Scientist: What surface does this nanobody cover on its target, 6,7-dimethyl-8-ribityllumazine synthase from Bacteria candidate phyla?
The target sequence is: MQIDKSKLSARGGSVFGGETFVALDYKVGLVASYFNEEITSALINSAKDALEKYQVAEKNIKLVKVAGCVEIPLMLQHLAKSKEYDCLVALGAVVRGETSHFDYVAKIVTEGILKVMLEHHLPIGFGVLTTDNLEQAKERVNTGSVATSAALHSAHLIKQN
The starting nanobody is: QVQLQESGGGLVQAGGSLRLSCAASGNTAILGVMGWYRQAPGKEREFVAAIDREGTTKYADSVKGRFTISRDNAKNTVYLQMNSLKPEDTAVYYCASGDLDYWGQGTQVTVSS

Computed backbone of the complex, before any changes:
């Protein structure tokens, strides 16, 4: 029997990509911001790469796009209350200098996601970039894959424990 | 506890077919997703196919169109129909639960040129 390395809690592609369980019947909700669409599209594609790696069925993936990152927590809560999902993933970018509300948006998103995750006992992958400029965000779009893998792994651990 | 037992392996010529079976016994109500994996000598184990209770399937790219996974929930048995076999399909094939908690002992499939 091969030992599943999922008990390692590191956030890194190689740790989650070694030995993977089959999440064929996991229902996954992605909530993505339209704001900074080039970056968010890359985050979504990165998340989809992780979903493919864990063998999540296409019919079990829901993607909802919202206007901006401020709108993410409410949509996550809406999906969480349905009790239909094994995990959710938040995807978006908040770039300093592209919004006069950077501190407010980052705070709403971060605290809102945490609140929904804990209140509903539902893993939510944090794939929202908060960066000083657009180039930093472009360099970190692999966060979509990392956040998705973390959410799937957390859902797996909850089912095992 | 669940026990998984594979059968149906053997020697077959390239282009041929085999059907593997995986019979589950014990507390089978906890089994949802079931899958097939394979491991050739000196290589890492790789995913082949999976199926859920409702019949949704997924396949590795290397076997799409040639292999078909199916299940009979009443018999607690999962099948892998392998057609158009190639020498690179030679491996020990393992049945496993999707969470990787339960594995069979494996059945050898050898595809000769």
């Amino acid at each position: 029997m091969q030992i599943d390395k999922s008990k390692l809690s590191a956030r890194g592609g190689s740790v989650f990509g070694g030995e993977t369980f089959v999440a064929l019947d996991y229902k996954v909700g992605l909530v993505a911001s339209y704001f900074n669409e080039e970056i968010t599209s890359a985050l979504i594609n990165s998340a989809k790469d992780a979903l493919e790696k864990y063998q999540v069925a296409e019919k079990n993936i829901k993607l909802v796009k919202v206007a901006g990152c401020v709108e993410i927590p409410l949509m996550l809560q809406h999906l969480a209350k349905s009790k239909e999902y094994d995990c959710l993933v938040a995807l978006g970018a908040v770039v300093r200098g592209e919004t006069s509300h950077f501190d407010y948006v980052a705070k709403i998103v971060t605290e809102g996601i945490l609140k929904v995750m804990l209140e509903h006992h539902l893993p939510i992958g944090f794939g929202v970039l908060t960066t000083d400029n657009l180039e930093q965000a472009k360099e970190r779009v692999n966060t979509g894959s990392v956040a998705t893998s973390a959410a799937l792994h957390s859902a797996h651990l909850i089912k095992q424990n | 506890q669940v026990q998984l037992q594979e059968s149906g392996g053997g020697l077959v010529q390239a282009g041929g077919s085999l059907r593997l079976s995986c019979a589950a016994s014990g507390n089978t109500a906890i089994l949802g997703v079931m899958g097939w994996y394979r491991q050739a000598p000196g290589k890492e184990r790789e995913f082949v196919a999976a199926i859920d209770r409702e019949g949704t399937t997924k396949y590795a790219d290397s076997v799409k169109g040639r292999f078909t996974i199916s299940r009979d929930n009443a018999k607690n048995t999962v099948y892998l129909q392998m057609n158009s076999l190639k020498p690179e399909d030679t491996a020990v094939y393992y049945c496993a639960s999707g969470d990787l908690d339960y594995w069979g002992q494996g059945t050898q499939v050898t595809v000769s040129s």

Colleague: It covers a loop carrying the target's F21, V22, L24 and D25, along with nearby Q55 and the helix residues E52 and K59. Numbering is sequential along each chain, not an antibody scheme. The structures and all effects on binding are computed, not measured.

Scientist: What does G98N+D99E+L100I do in the binder's CDR3?

Colleague: It is predicted to bind far worse. G98 originally makes a backbone hydrogen bond with the target's V22, L100 rests against F21, and D99 only grazes the surface. The new design has no reliable placement, and no single swap can be blamed.

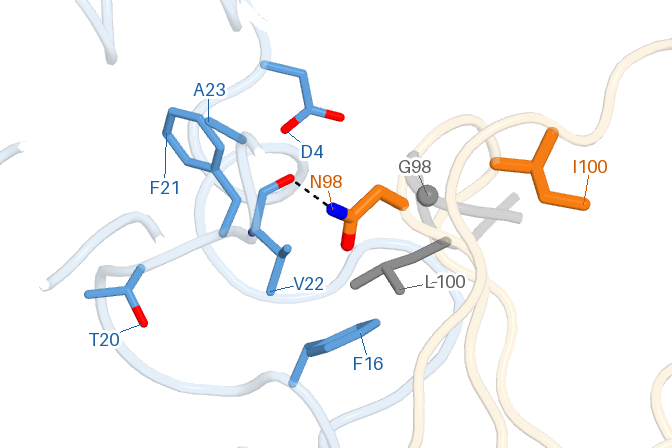
G98N and L100I near the target's F21 and V22, with old side chains gray, new ones orange and target residues blue. Here and below, any dashes link polar atoms that lie close in one sampled model; the text follows the consensus of the predictions, so the two can differ.

Scientist: And V33A, in CDR1?

Colleague: The predicted effect is strongly negative. Valine sits against the target's V22, L24 and D25. Alanine gives no dependable pose, perhaps because it is too small to fill that space.

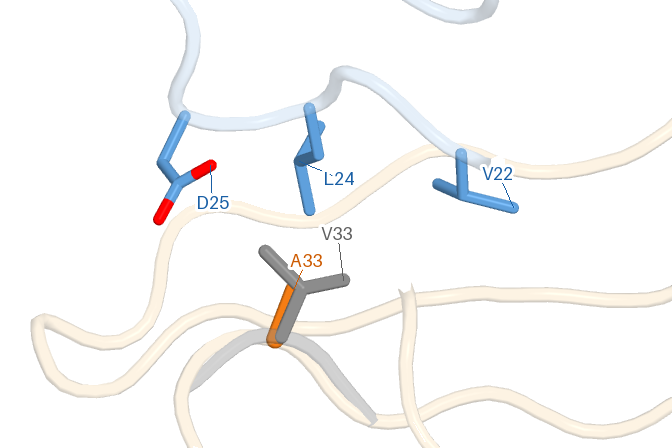
V33A beside the target's V22, L24 and D25.

Scientist: How about A50P+D99S+L100I?

Colleague: That is a much poorer predicted binder, with no trustworthy complex. A50, in CDR2, lies at the edge of the target's V22 and L24. Proline could distort its strand, but the two CDR3 swaps may also contribute.

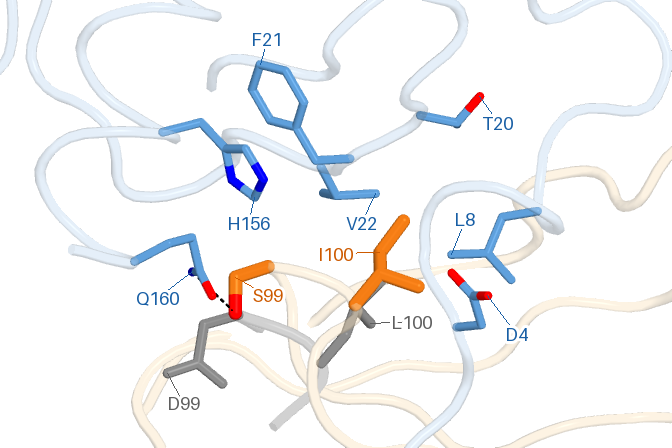
L100I and D99S near the target's F21, H156 and Q160.

Scientist: What happens with L100Q alone?

Colleague: It is expected to reduce affinity. The binder shifts, trading leucine's contact with the target's F21 for a hydrogen bond to the T20 backbone. That polar bond apparently cannot replace nonpolar packing against the ring.

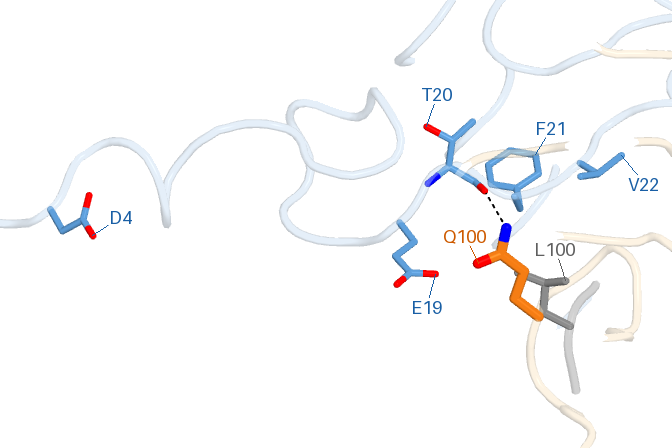
L100Q near the target's T20 and F21.

Scientist: And V33Y?

Colleague: It is predicted to be very harmful. The binder's position becomes uncertain, possibly because tyrosine is too bulky for valine's place against the target's V22, L24 and D25.

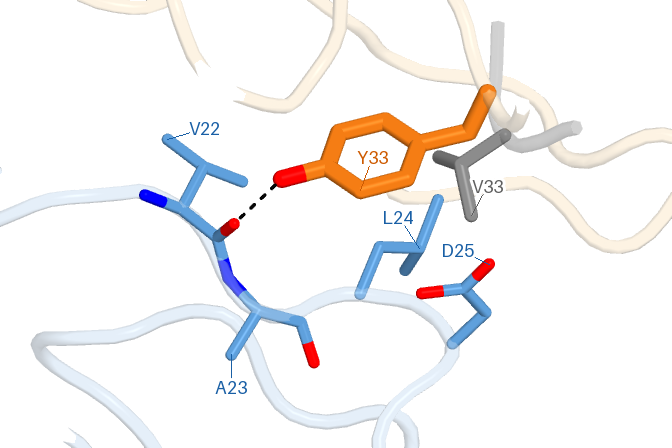
V33Y with the target's V22, L24 and D25.

Scientist: What about D101S, in CDR3?

Colleague: This design is predicted to bind better and becomes the running best. The pose moves, but serine, like aspartate, only brushes the target's Q160. Removing a negative charge might help, though the contacts don't explain the gain.

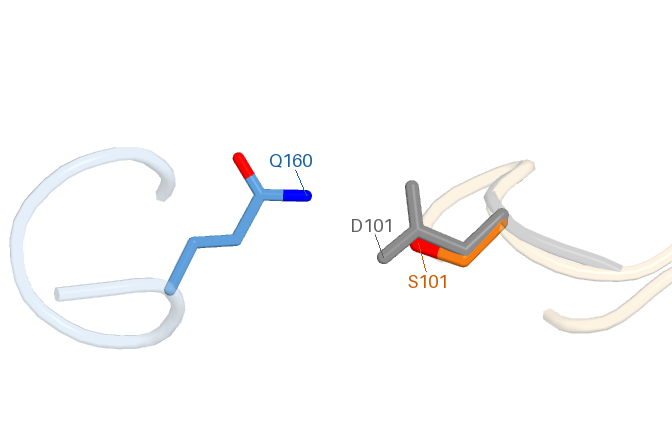
D101S near the target's Q160.

Scientist: With that carried forward, what does E54W+L100N+Y102W do?

Colleague: It is expected to reduce affinity sharply, and no credible pose emerges. In the running best, E54 in CDR2 hardly reaches the target's K59, Y102 in CDR3 has no steady contact, and L100 lies against E19 and F21. Making position 100 polar is one possible cause, as is either bulky tryptophan.

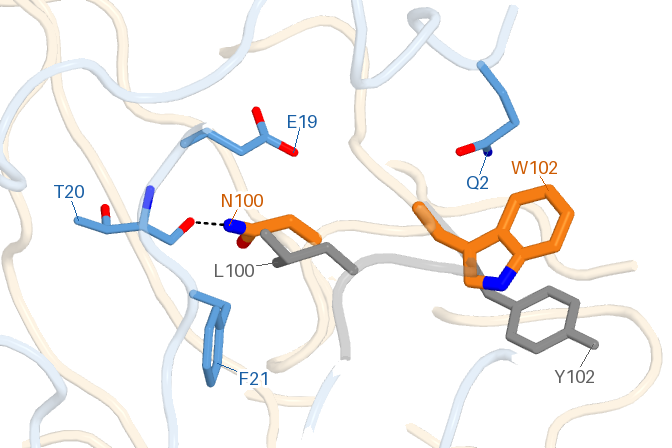
L100N and Y102W near the target's E19, T20 and F21.

Scientist: And L100F?

Colleague: It is predicted to be harmless, with no clear benefit, so the running best stands. The ring covers the target's T20, F21 and V22 instead of E19 and F21. The binder's Y37 gains contact with V22 and its D99 hydrogen-bonds to Q160, but V33 loses V22. These changes may cancel out.

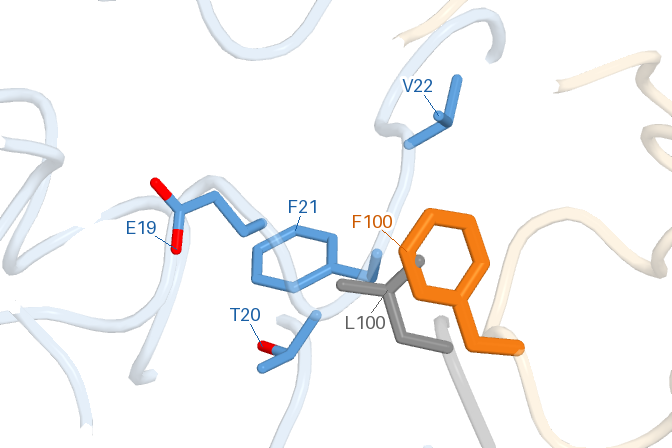
L100F beside the target's T20, F21 and V22.

Scientist: How does V33I+S101N+Y102L fare?

Colleague: Its predicted effect is very negative, leaving the complex ill-defined. Only V33 has substantial target contacts beforehand, so even isoleucine may crowd that spot, though the swaps aren't separated here.

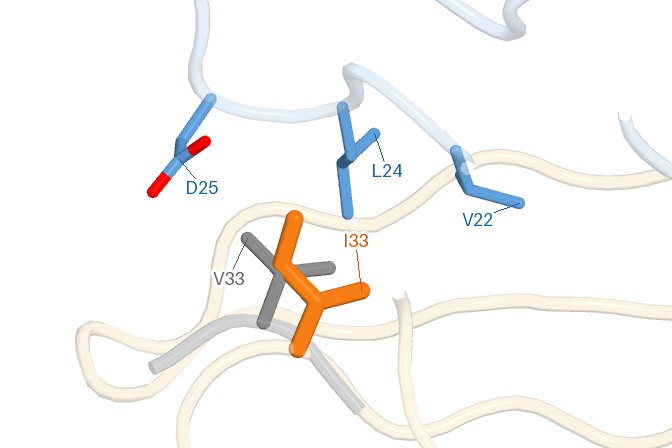
V33I near the target's V22, L24 and D25.

Scientist: What about D52G, in CDR2?

Colleague: It is a poorer predicted binder. Both residues make only glancing contact with the target's L24 and D25. The binder's T56 gains L24, while its F47 loses V22. Glycine may loosen CDR2, but the local contacts offer little explanation.

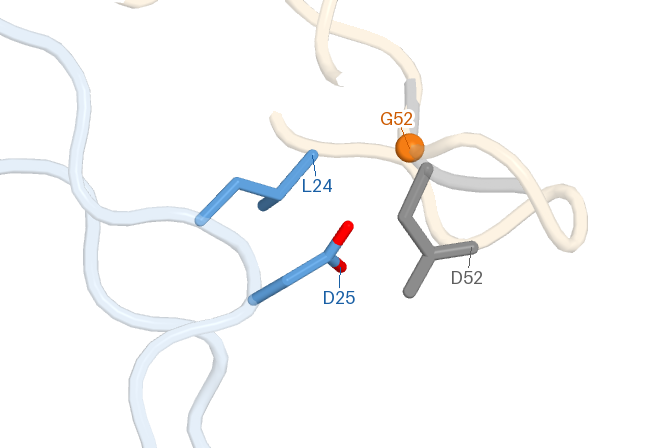
D52G near the target's L24 and D25.

Scientist: And V33P+K58R+L100R?

Colleague: That is predicted to bind much worse, with no convincing pose. All three swaps alter interface residues: V33, L100, and K58 in CDR2, which lies against the target's L24 and Q55 and forms a salt bridge with E52. Their effects can't be disentangled.

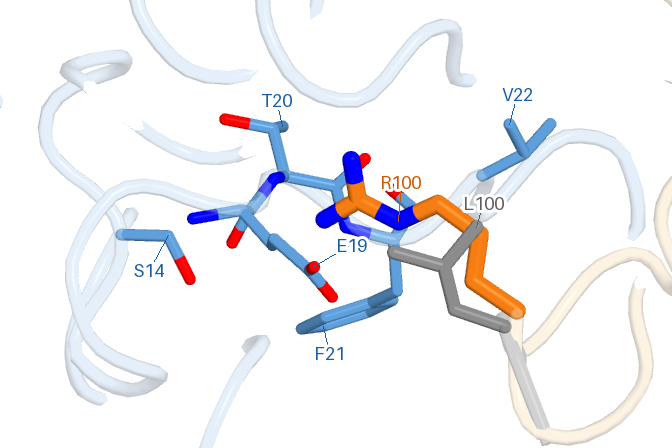
L100R near the target's E19, T20 and F21.

Scientist: What does G98W do?

Colleague: It is expected to reduce affinity greatly, and the binder has no reliable placement. Glycine's backbone bonds to the target's V22, and a large, rigid ring may obstruct that close approach.

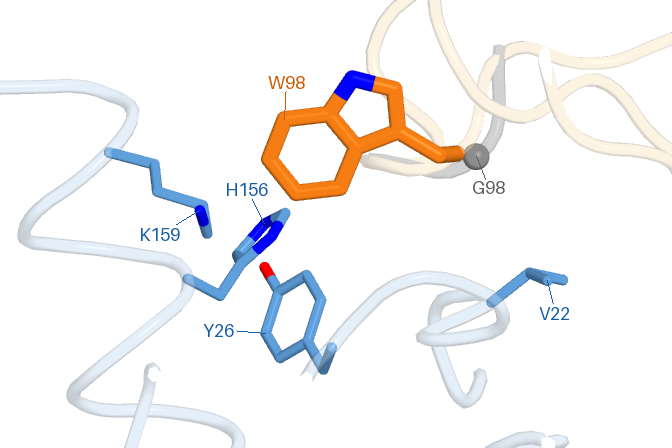
G98W near the target's V22, Y26 and H156.

Scientist: What about V33A now that S101 is present?

Colleague: Again it is predicted to be very harmful, with no dependable pose. Valine's fit against the target's V22, L24 and D25 seems to matter in both backgrounds.

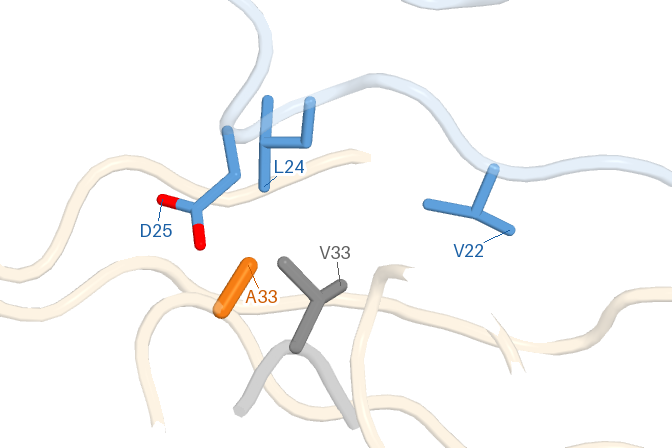
V33A with the target's V22, L24 and D25.

Scientist: And I51L, in CDR2?

Colleague: The predicted effect is neutral, and it isn't kept. Either side chain only skims the target's L24, so the interface probably has little reason to prefer one.

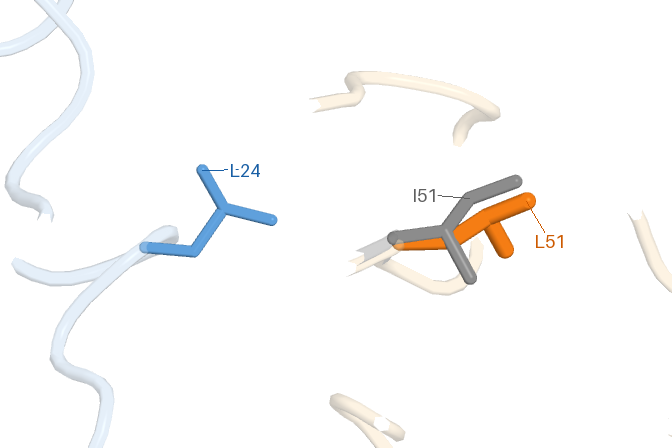
I51L near the target's L24.

Scientist: How about D52S+G98Q+L100F?

Colleague: It is expected to enhance affinity and becomes the running best. Q98 keeps the backbone bond to the target's V22, packs against that residue, and adds hydrogen bonds to its backbone and to D25. F100 covers T20, F21 and V22, while S52 stays peripheral. The binder shifts, and its V33 and F47 lose V22. Glutamine's reach is a plausible explanation, especially as L100F alone is neutral, but D52S or the combination could matter.

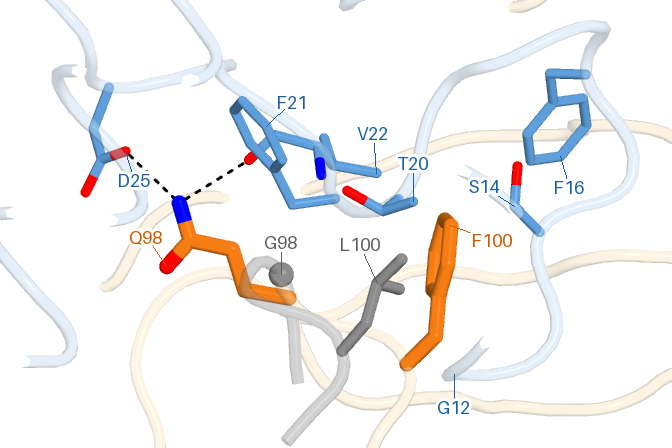
L100F and G98Q with the target's T20, F21, V22 and D25.

Scientist: From there, what does A50L+K58R+F100Y do?

Colleague: It is predicted to bind about as well, so the running best is unchanged. L50 reaches the target's V22, L24 and Q55. R58 retains lysine's contacts and adds hydrogen bonds to Q55. Y100 keeps T20 and F21 but exchanges V22 for F16, and the binder's W103 meets R11. These extra contacts bring no net predicted gain.

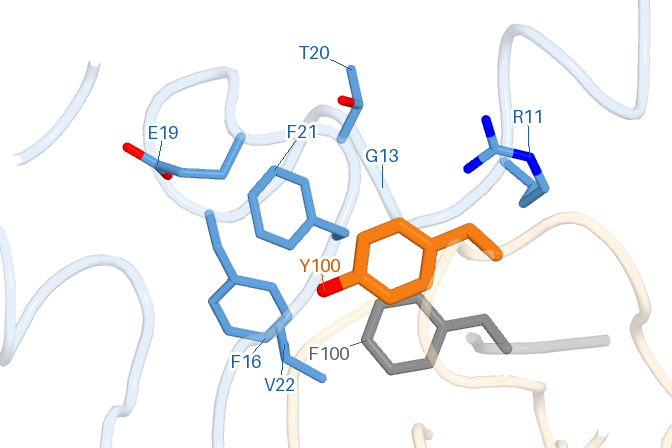
F100Y near the target's F16, T20 and F21.

Scientist: And A50L by itself?

Colleague: This is a better predicted binder, and it takes over as the running best. Alanine scarcely reaches the target's V22 and L24, whereas leucine nestles against both and Q55, probably filling a gap. The pose adjusts, and the binder's K58 gains a hydrogen bond to Q55. This suggests that K58R, F100Y or both offset the benefit in the previous design.

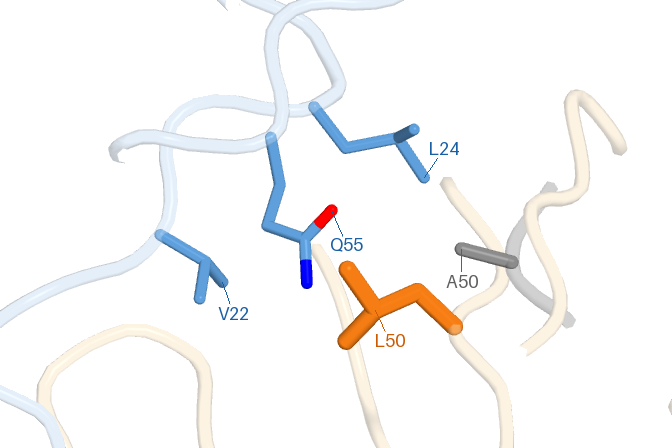
A50L beside the target's V22, L24 and Q55.

Scientist: What happens with L50S+K58H+F100W?

Colleague: The predicted effect is strongly negative, and the pose is uncertain. Serine removes leucine's nonpolar bulk, and histidine is shorter than lysine and mostly uncharged, a poor partner for the target's E52. Tryptophan may not fit where F100 now meets the target's L8, T20 and F21. Any of these could contribute.

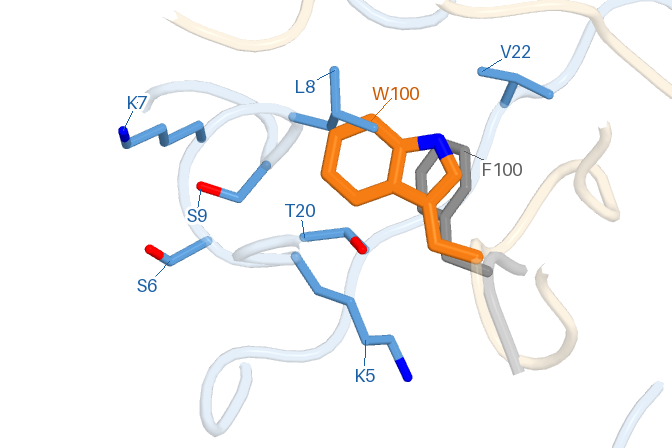
F100W near the target's L8, T20 and V22.

Scientist: Which design is best overall?

Colleague: The one carrying A50L+D52S+G98Q+L100F+D101S. It is predicted to bind far better than the start, with a confidently modelled interface.
Its sequence is: QVQLQESGGGLVQAGGSLRLSCAASGNTAILGVMGWYRQAPGKEREFVALISREGTTKYADSVKGRFTISRDNAKNTVYLQMNSLKPEDTAVYYCASQDFSYWGQGTQVTVSS

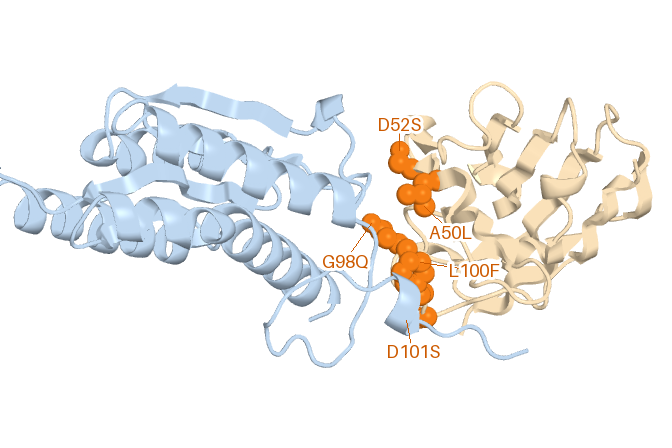
The final complex, with the target pale blue, the binder pale orange and side chains that differ from the start as orange spheres.

Scientist: So what does this target want from a binder?

Colleague: The predictions favor close packing along the target's T20 to D25 loop: valine at binder position 33 against L24 and D25, leucine at 50 against V22 and L24, and phenylalanine or leucine at 100 against F21. Glutamine at 98 hydrogen-bonds to V22 and D25, although its benefit appears only in combination. Serine is favored over aspartate at 101 and accommodated at 52.

Around that core, the binder's K58 pairs with the target's E52 and Q55, and T56 bonds to K59. From the framework, E44 pairs with the target's K7, F47 meets Q55, and R45 and W103 lie against I3.

The predictions argue against alanine or tyrosine at 33, glycine at 52, tryptophan at 98, and trading nonpolar packing at 100 for glutamine's hydrogen bond.